The target is a DUF930 domain-containing protein from an unclassified Mesorhizobium, and the sequence used here may be just one domain of it. The site combines a patch of strands with neighbouring loop residues, including the chain's C-terminal end.

Target sequence: MEIPTEEEARASLQAAKPSDWPNLQLSLGQCDKDTLGPGVRCAVDVTYDGLGGQKKRQSIVGFFKTPSGWMASLYQ

The starting binder, a 122-residue nanobody: QVQLQESGGGLVQAGGSLRLSCAASGTTFSKNYMGWYRQAPGKERELVASINSDGITLYADSVKGRFTISRDNAKNTVYLQMNSLKPEDTAVYYCAVAVLLRGRRPTVSDYWGQGTQVTVSS

A model of the two together, with the target as the first chain:
């Protein structure tokens, strides 16, 4: 099972959310084979700049690899 | 505890339609990624359709244009409308949800229904 590096995950998620999450930082938690989509899915800790300061959330993100790189889909 | 209950399966002739329902308790569907799998005898379980928290859908190529996944957040229920059914669609259909378990080390847990039989006769 191939999983993205944290920088690959950050960059692909930032590309999927280009204006919503400025200065996105990401820490990968548990990754498993995705049961509801292609590739893998991971629990992640996300940090970004929001109104009134830094925001943190925990999310599920799906990642799948294409010839041009990793693609991310925010599941939760 | 998350519980999923499927309904709506049955026997139908080729070309017919069925609507599957999956009601959930113990979680809020509007915040979760969920979908439908199917498993025919002797075959691996395969993803049929999924819907994420933003309402974005994914379909297996074999069902595109014939099946529609939808969600009723007020009833905490997800549906699979199956039209133009073929004998190849015969399988047990399972509802599944992926739930984020929040905390210091967040994880994802899958919950599955017991399945509902769909049989399409020629």
């Amino acid at each position: 099972m191939e999983i993205p590096t944290e920088e690959e995950a950050r960059a692909s998620l930032q590309a999927a959310k280009p204006s919503d999450w400025p200065n996105l930082q990401l820490s990968l938690g548990q990754c498993d084979k995705d049961t509801l989509g292609p590739g893998v899915r991971c629990a992640v800790d996300v940090t970004y700049d929001g109104l009134g300061g830094q925001k943190k959330r925990q999310s599920i993100v799906g990642f799948f690899k294409t010839p041009s790189g990793w693609m991310a889909s925010l599941y939760q | 505890q998350v519980q999923l209950q499927e309904s709506g399966g049955g026997l139908v002739q080729a070309g017919g339609s069925l609507r599957l329902s999956c009601a959930a308790s113990g979680t809020t569907f509007s915040k979760n990624y969920m979908g439908w799998y199917r498993q025919a005898p002797g075959k691996e379980r395969e993803l049929v359709a999924s819907i994420n928290s933003d309402g974005i859908t994914l379909y297996a190529d074999s069902v595109k244009g014939r099946f529609t996944i939808s969600r009723d957040n007020a009833k905490n229920t997800v549906y699979l409308q199956m039209n133009s059914l073929k004998p190849e669609d015969t399988a047990v259909y399972y509802c599944a949800v992926a739930v984020l378990l929040r905390g210091r080390r967040p994880t994802v847990s899958d919950y599955w229904g017991q399945g509902t039989q769909v049989t399409v006769s020629s």

Residues are numbered sequentially along each chain, without an antibody numbering scheme. All structures and all effects of sequence changes are computed, not measured.

In the starting model, the binder's CDR1, CDR2 and framework gather around target loop residues T35, L36 and G37, and both CDRs also reach target Y75. CDR3 lies across the strands, at target R41, A43 and Q58 to I60. Each mutant is made from the current lead, the best design so far, and compared with it.

## T107S

With T107S in place, the target is predicted to be engaged about as well as by the starting design. In CDR3, T107 only grazes target Q30 and A43. Serine settles against Q30, while binder S50 and N52 lose their packing on target L36 and Y75, respectively. The change is not kept.

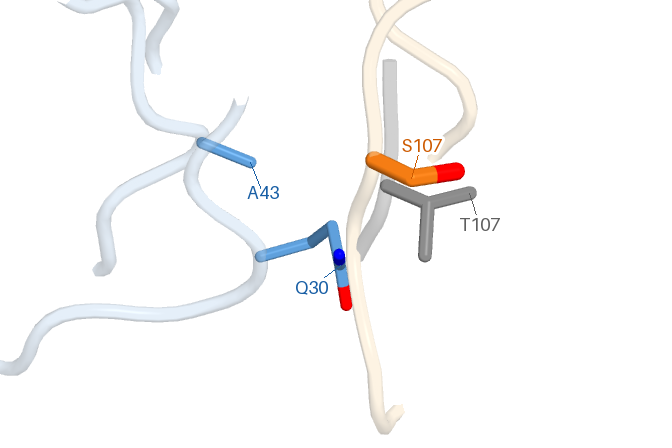
T107S beside target Q30 and A43, with the old side chain gray, the new one orange and target residues blue. Here and below, any dashes link polar atoms that lie close in one sampled model; some don't hold up in repeat predictions, and the text doesn't count them.

## V99H

V99H likely makes a poorer binder than the current lead. This CDR3 valine lightly touches target I60 and Q76. The larger, more polar histidine may fit badly within the loop, but the mutant has no reliable modelled pose to check this against.

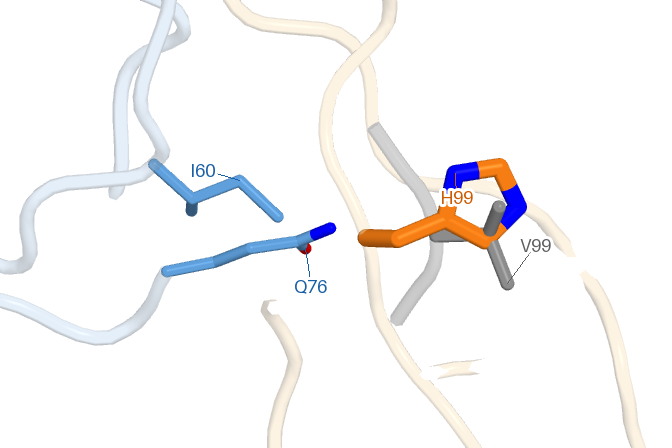
V99H laid onto the earlier design's pose, with target I60 and Q76.

## A96W

Predicted affinity for the A96W mutant stays about the same. At the base of CDR3, alanine brushes target L36, and tryptophan, despite its bulk, only skims target T35 and R41. Binder D110 loses its hold on target T35, while binder S53 gains a backbone hydrogen bond with target Y75, so gains and losses may cancel. Alanine stays.

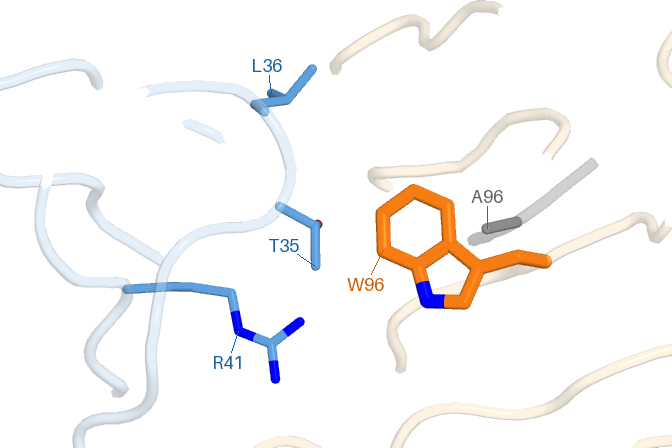
A96W with target T35, L36 and R41.

## S50N

The computed affinity of S50N, set against the current lead, comes out about even. Either side chain at this CDR2 position hydrogen-bonds to the backbone of target L36, though asparagine gives up the packing there. Binder Y37 moves its hydrogen bond from the backbone of target T35 to that of L36. Serine is retained.

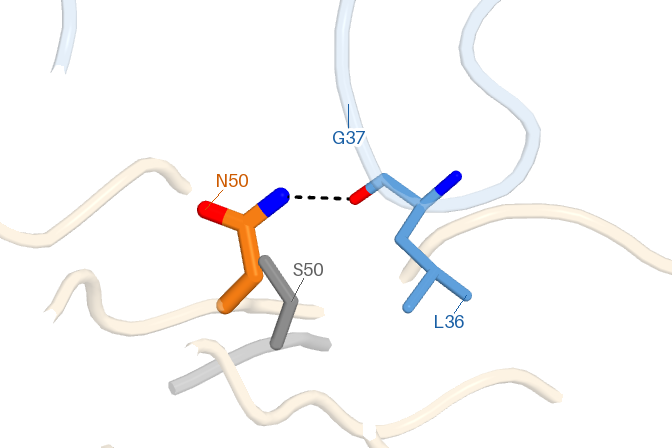
S50N with target L36 and G37.

## Y33L

Once Y33L is introduced, the predicted interaction with the target weakens. In CDR1, Y33 rests against target L36 and Y75 and hydrogen-bonds to the L36 backbone. Leucine is shorter and its side chain cannot make that bond, a plausible cost, although the mutant cannot be placed with confidence.

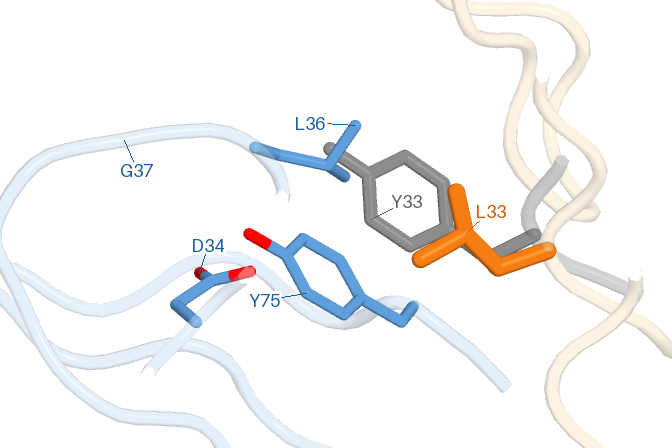
Y33L with target D34, L36, G37 and Y75.

## L100Y

With L100Y in place, the target is expected to be engaged less well than by the current lead. L100 in CDR3 lies on target strand residues Q58, S59 and I60. No dependable pose emerges for the mutant; a long, rigid ring may be too much for the space leucine fills.

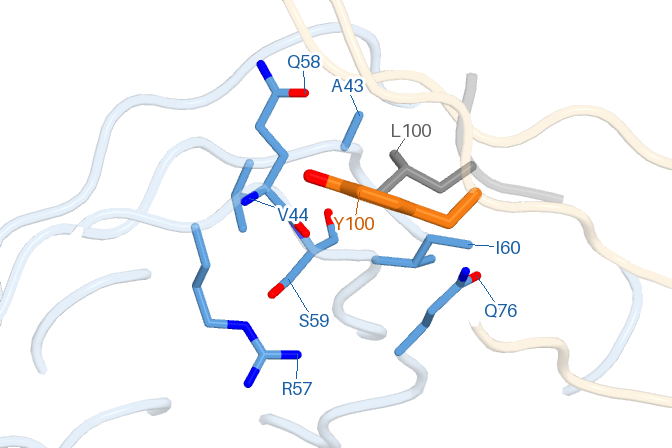
L100Y laid onto the earlier design's pose, with target residues including Q58, S59 and I60.

## D110H

Putting D110H in the binder likely leaves it weaker than the current lead. D110 in CDR3 forms a salt bridge with target R41 and both hydrogen-bonds to and leans on target T35. Histidine is mostly neutral, so losing the charge pair is a reasonable explanation, though the new geometry is uncertain.

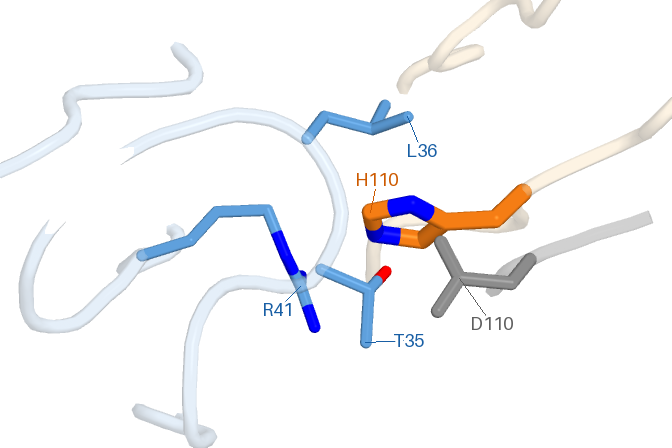
D110H with target T35, L36 and R41.

## G35E

Predicted affinity for the G35E mutant goes down. Binder G35, at the end of CDR1, sits just within reach of target L36. Glutamate would put bulk and charge beside that hydrophobic side chain and may crowd it out, but there is no trustworthy pose to confirm this.

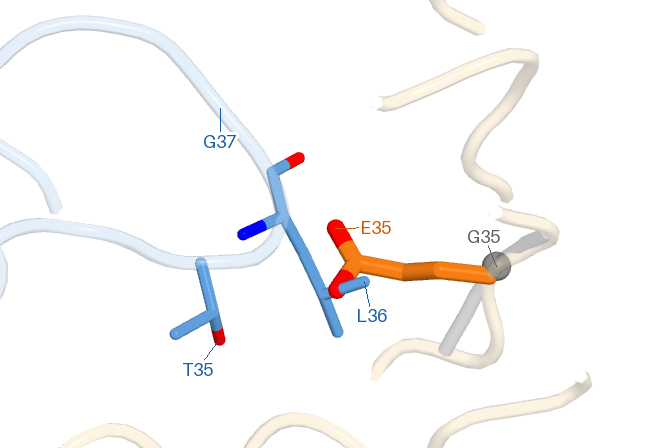
G35E laid onto the earlier design's pose, with target T35, L36 and G37.

## P106Y

Set against the current lead, the modelled affinity of P106Y comes out behind. Binder P106 sits against target A43 and Q58. Proline also restricts the backbone, so tyrosine could disturb both the fit and the shape of CDR3. How the mutant would dock is unresolved.

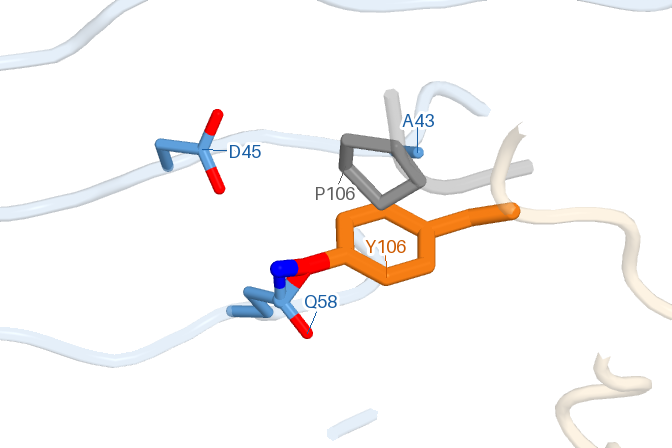
P106Y with target A43, D45 and Q58.

## G103H

Once G103H is introduced, the interaction is predicted to weaken. The backbone of G103 in CDR3 hydrogen-bonds to target Q58. Glycine allows turns that other residues adopt poorly, which may matter here, although the mutant gives no clear pose. The starting design is still the current lead.

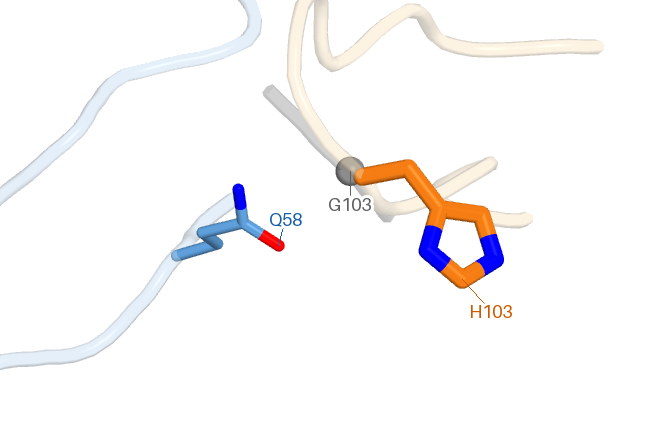
G103H with target Q58.

## K31I

With K31I in place, the target is predicted to be engaged far better, and this mutant becomes the current lead. K31 in CDR1 only grazes target Q76, and isoleucine makes no consistent contact at all.

Instead, the pose shifts. Binder N32 now meets target Y75, binder Y33 meets target G37, and binder L58 meets target P38. In exchange, target L36 loses its hydrogen bond from binder Y33 and its packing with binder L47, and binder N52 no longer rests on target Y75. The benefit appears indirect, and the contacts do not show why isoleucine causes it.

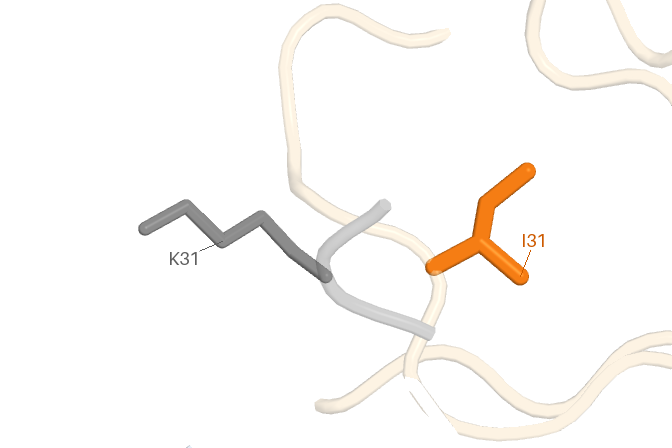
K31I, with the old binder laid onto the new pose and no target residue close enough to draw.

## R105F

Adding R105F likely gives a poorer binder than the current lead, which now carries K31I. Arginine and phenylalanine at this CDR3 position both make only glancing contact with target Q58, so the contacts do not explain the drop.

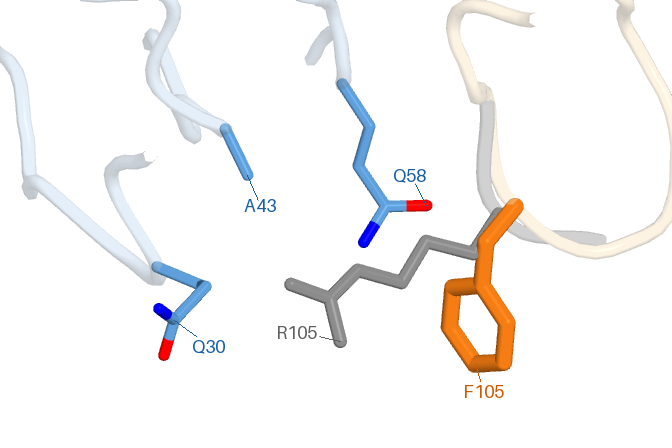
R105F with target Q30, A43 and Q58.

## Y33H

Predicted affinity for the Y33H mutant falls sharply. In the current lead, binder Y33 lies against target L36, G37 and Y75. Histidine keeps only Y75, adding a hydrogen bond to it, and binder S50 and W112 lose packing on target L36 and T35, respectively.

New polar contacts appear elsewhere, including a salt bridge from binder D54 to target K17. They apparently cannot make up for looser packing around the target loop: extra bonds alone need not mean a better design.

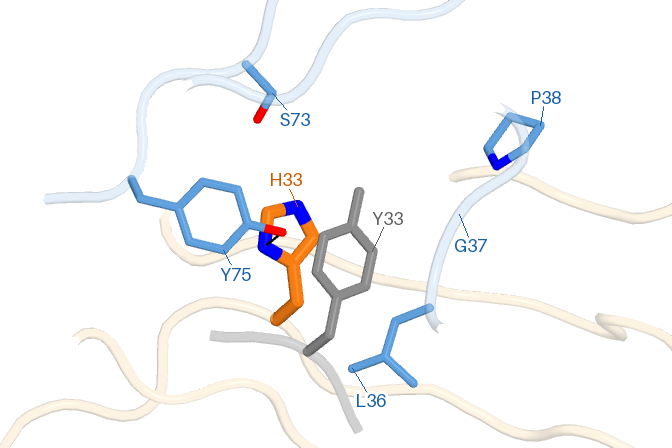
Y33H with target L36, G37, P38, S73 and Y75.

## Y33F

The computed affinity of Y33F comes out far behind that of the current lead. Phenylalanine retains the ring that lay against target L36, G37 and Y75 and lacks only the hydroxyl, yet no convincing pose results. This suggests that a polar tip matters, even though tyrosine shows no hydrogen bond to the target in the current lead.

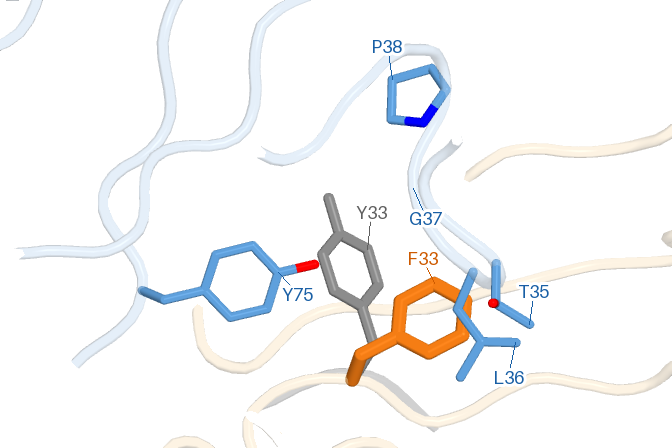
Y33F laid onto the earlier design's pose, with target T35 to P38 and Y75.

## D110K

Once D110K is introduced, the modelled interaction weakens greatly. Where aspartate pairs with target R41 and hydrogen-bonds to target T35, lysine would set one positive charge beside another. Its placement is uncertain, but together with D110H the result points to a need for negative charge here.

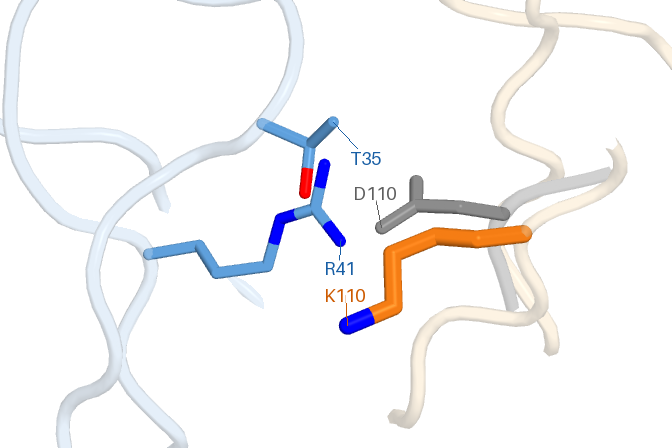
D110K laid onto the earlier design's pose, with target T35 and R41.

## Y33K

With Y33K in place, the target is predicted to be engaged better than by the current lead, and the change is carried forward with K31I. Like tyrosine, lysine lies along target L36 and Y75. It adds a salt bridge with target D34 and hydrogen bonds to target Y75 and the G37 backbone. Binder L47 and L58 also regain packing on target L36 and G37, respectively.

A long side chain with a polar end seems to suit this spot. Tyrosine and lysine both qualify, whereas leucine and phenylalanine lack the polar end and histidine lacks the reach.

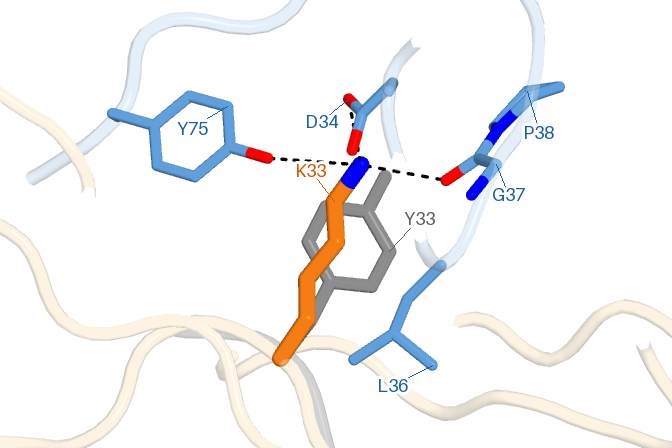
Y33K with target D34, L36, G37, P38 and Y75.

## L58I

L58I likely leaves the binder on par with the current lead. Both isomers at this CDR2 position cover target G37 and P38, suggesting that the exact branching matters little. Binder K33 loses its hydrogen bond to target Y75 at no evident cost. Leucine stays.

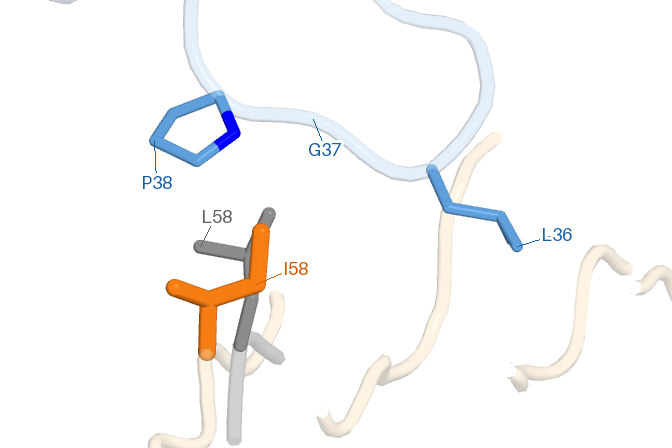
L58I with target L36, G37 and P38.

## S109T

Predicted affinity for the S109T mutant is essentially unchanged. Neither residue at this CDR3 position makes lasting contact with the target, so the added methyl group presumably has little to act on. The change is not adopted.

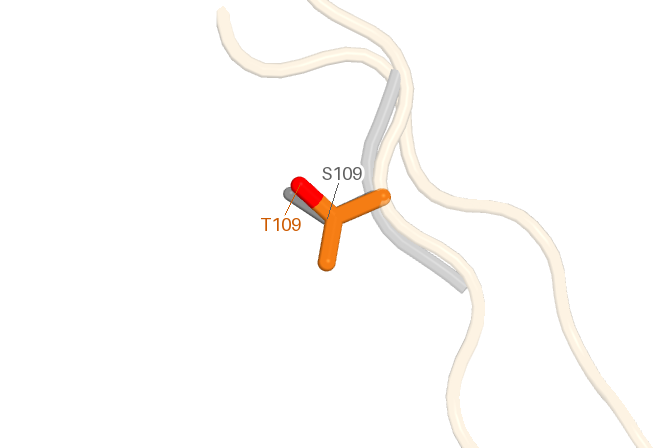
S109T, with no target residue close enough to draw.

## L100V

The expected affinity of L100V, set against the current lead, comes out behind. CDR3 sits differently than at the start, with L100 now against target Y75 and Q76. Valine keeps Q76 but loses Y75, probably because it is shorter. Binder K33 also loses its hydrogen bond to the target G37 backbone, and new packing of binder R105 on target Q58 apparently does not compensate.

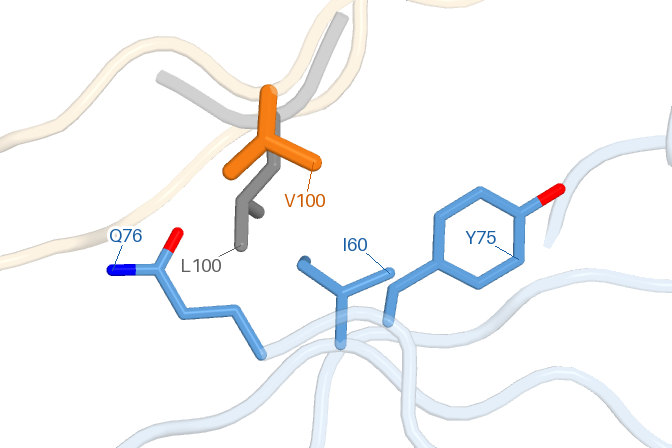
L100V with target I60, Y75 and Q76.

## What the target wants from a binder

The best design overall is K31I/Y33K. It is predicted to bind far better than the starting design, with moderate confidence in the modelled interface.

Its sequence: QVQLQESGGGLVQAGGSLRLSCAASGTTFSINKMGWYRQAPGKERELVASINSDGITLYADSVKGRFTISRDNAKNTVYLQMNSLKPEDTAVYYCAVAVLLRGRRPTVSDYWGQGTQVTVSS

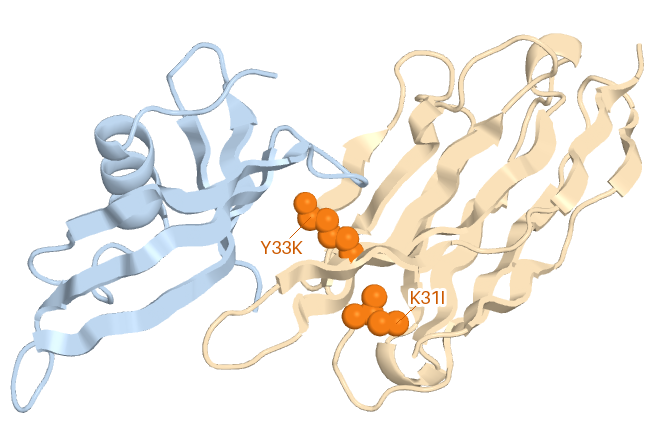
The whole final complex, with the target pale blue, the binder pale orange and the K31I/Y33K side chains as orange spheres.

The predictions favor a binder that encloses the target loop from D34 to P38 while holding target Y75. Binder position 33 links the two and does best with lysine, which offers length for packing and a positive tip for target D34. Binder Y37, L47, S50 and A96 surround target L36, with Y37 and S50 supplying hydrogen bonds to the loop's backbone. Leucine or isoleucine at binder position 58 covers target G37 and P38. Isoleucine at binder position 31 is strongly favored over lysine, apparently through its effect on the pose.

In CDR3, the predictions favor aspartate at 110 for target R41 and T35, leucine at 100 for target Y75 and Q76, and the compact, nonpolar P106 and V108 against the target strands.

They disfavor short or wholly nonpolar replacements at binder position 33, loss of the negative charge at 110, tyrosine or valine at 100, and phenylalanine at 105. The larger residues tried at binder G35, V99, G103 and P106 also fare worse, although without reliable poses the reasons remain tentative.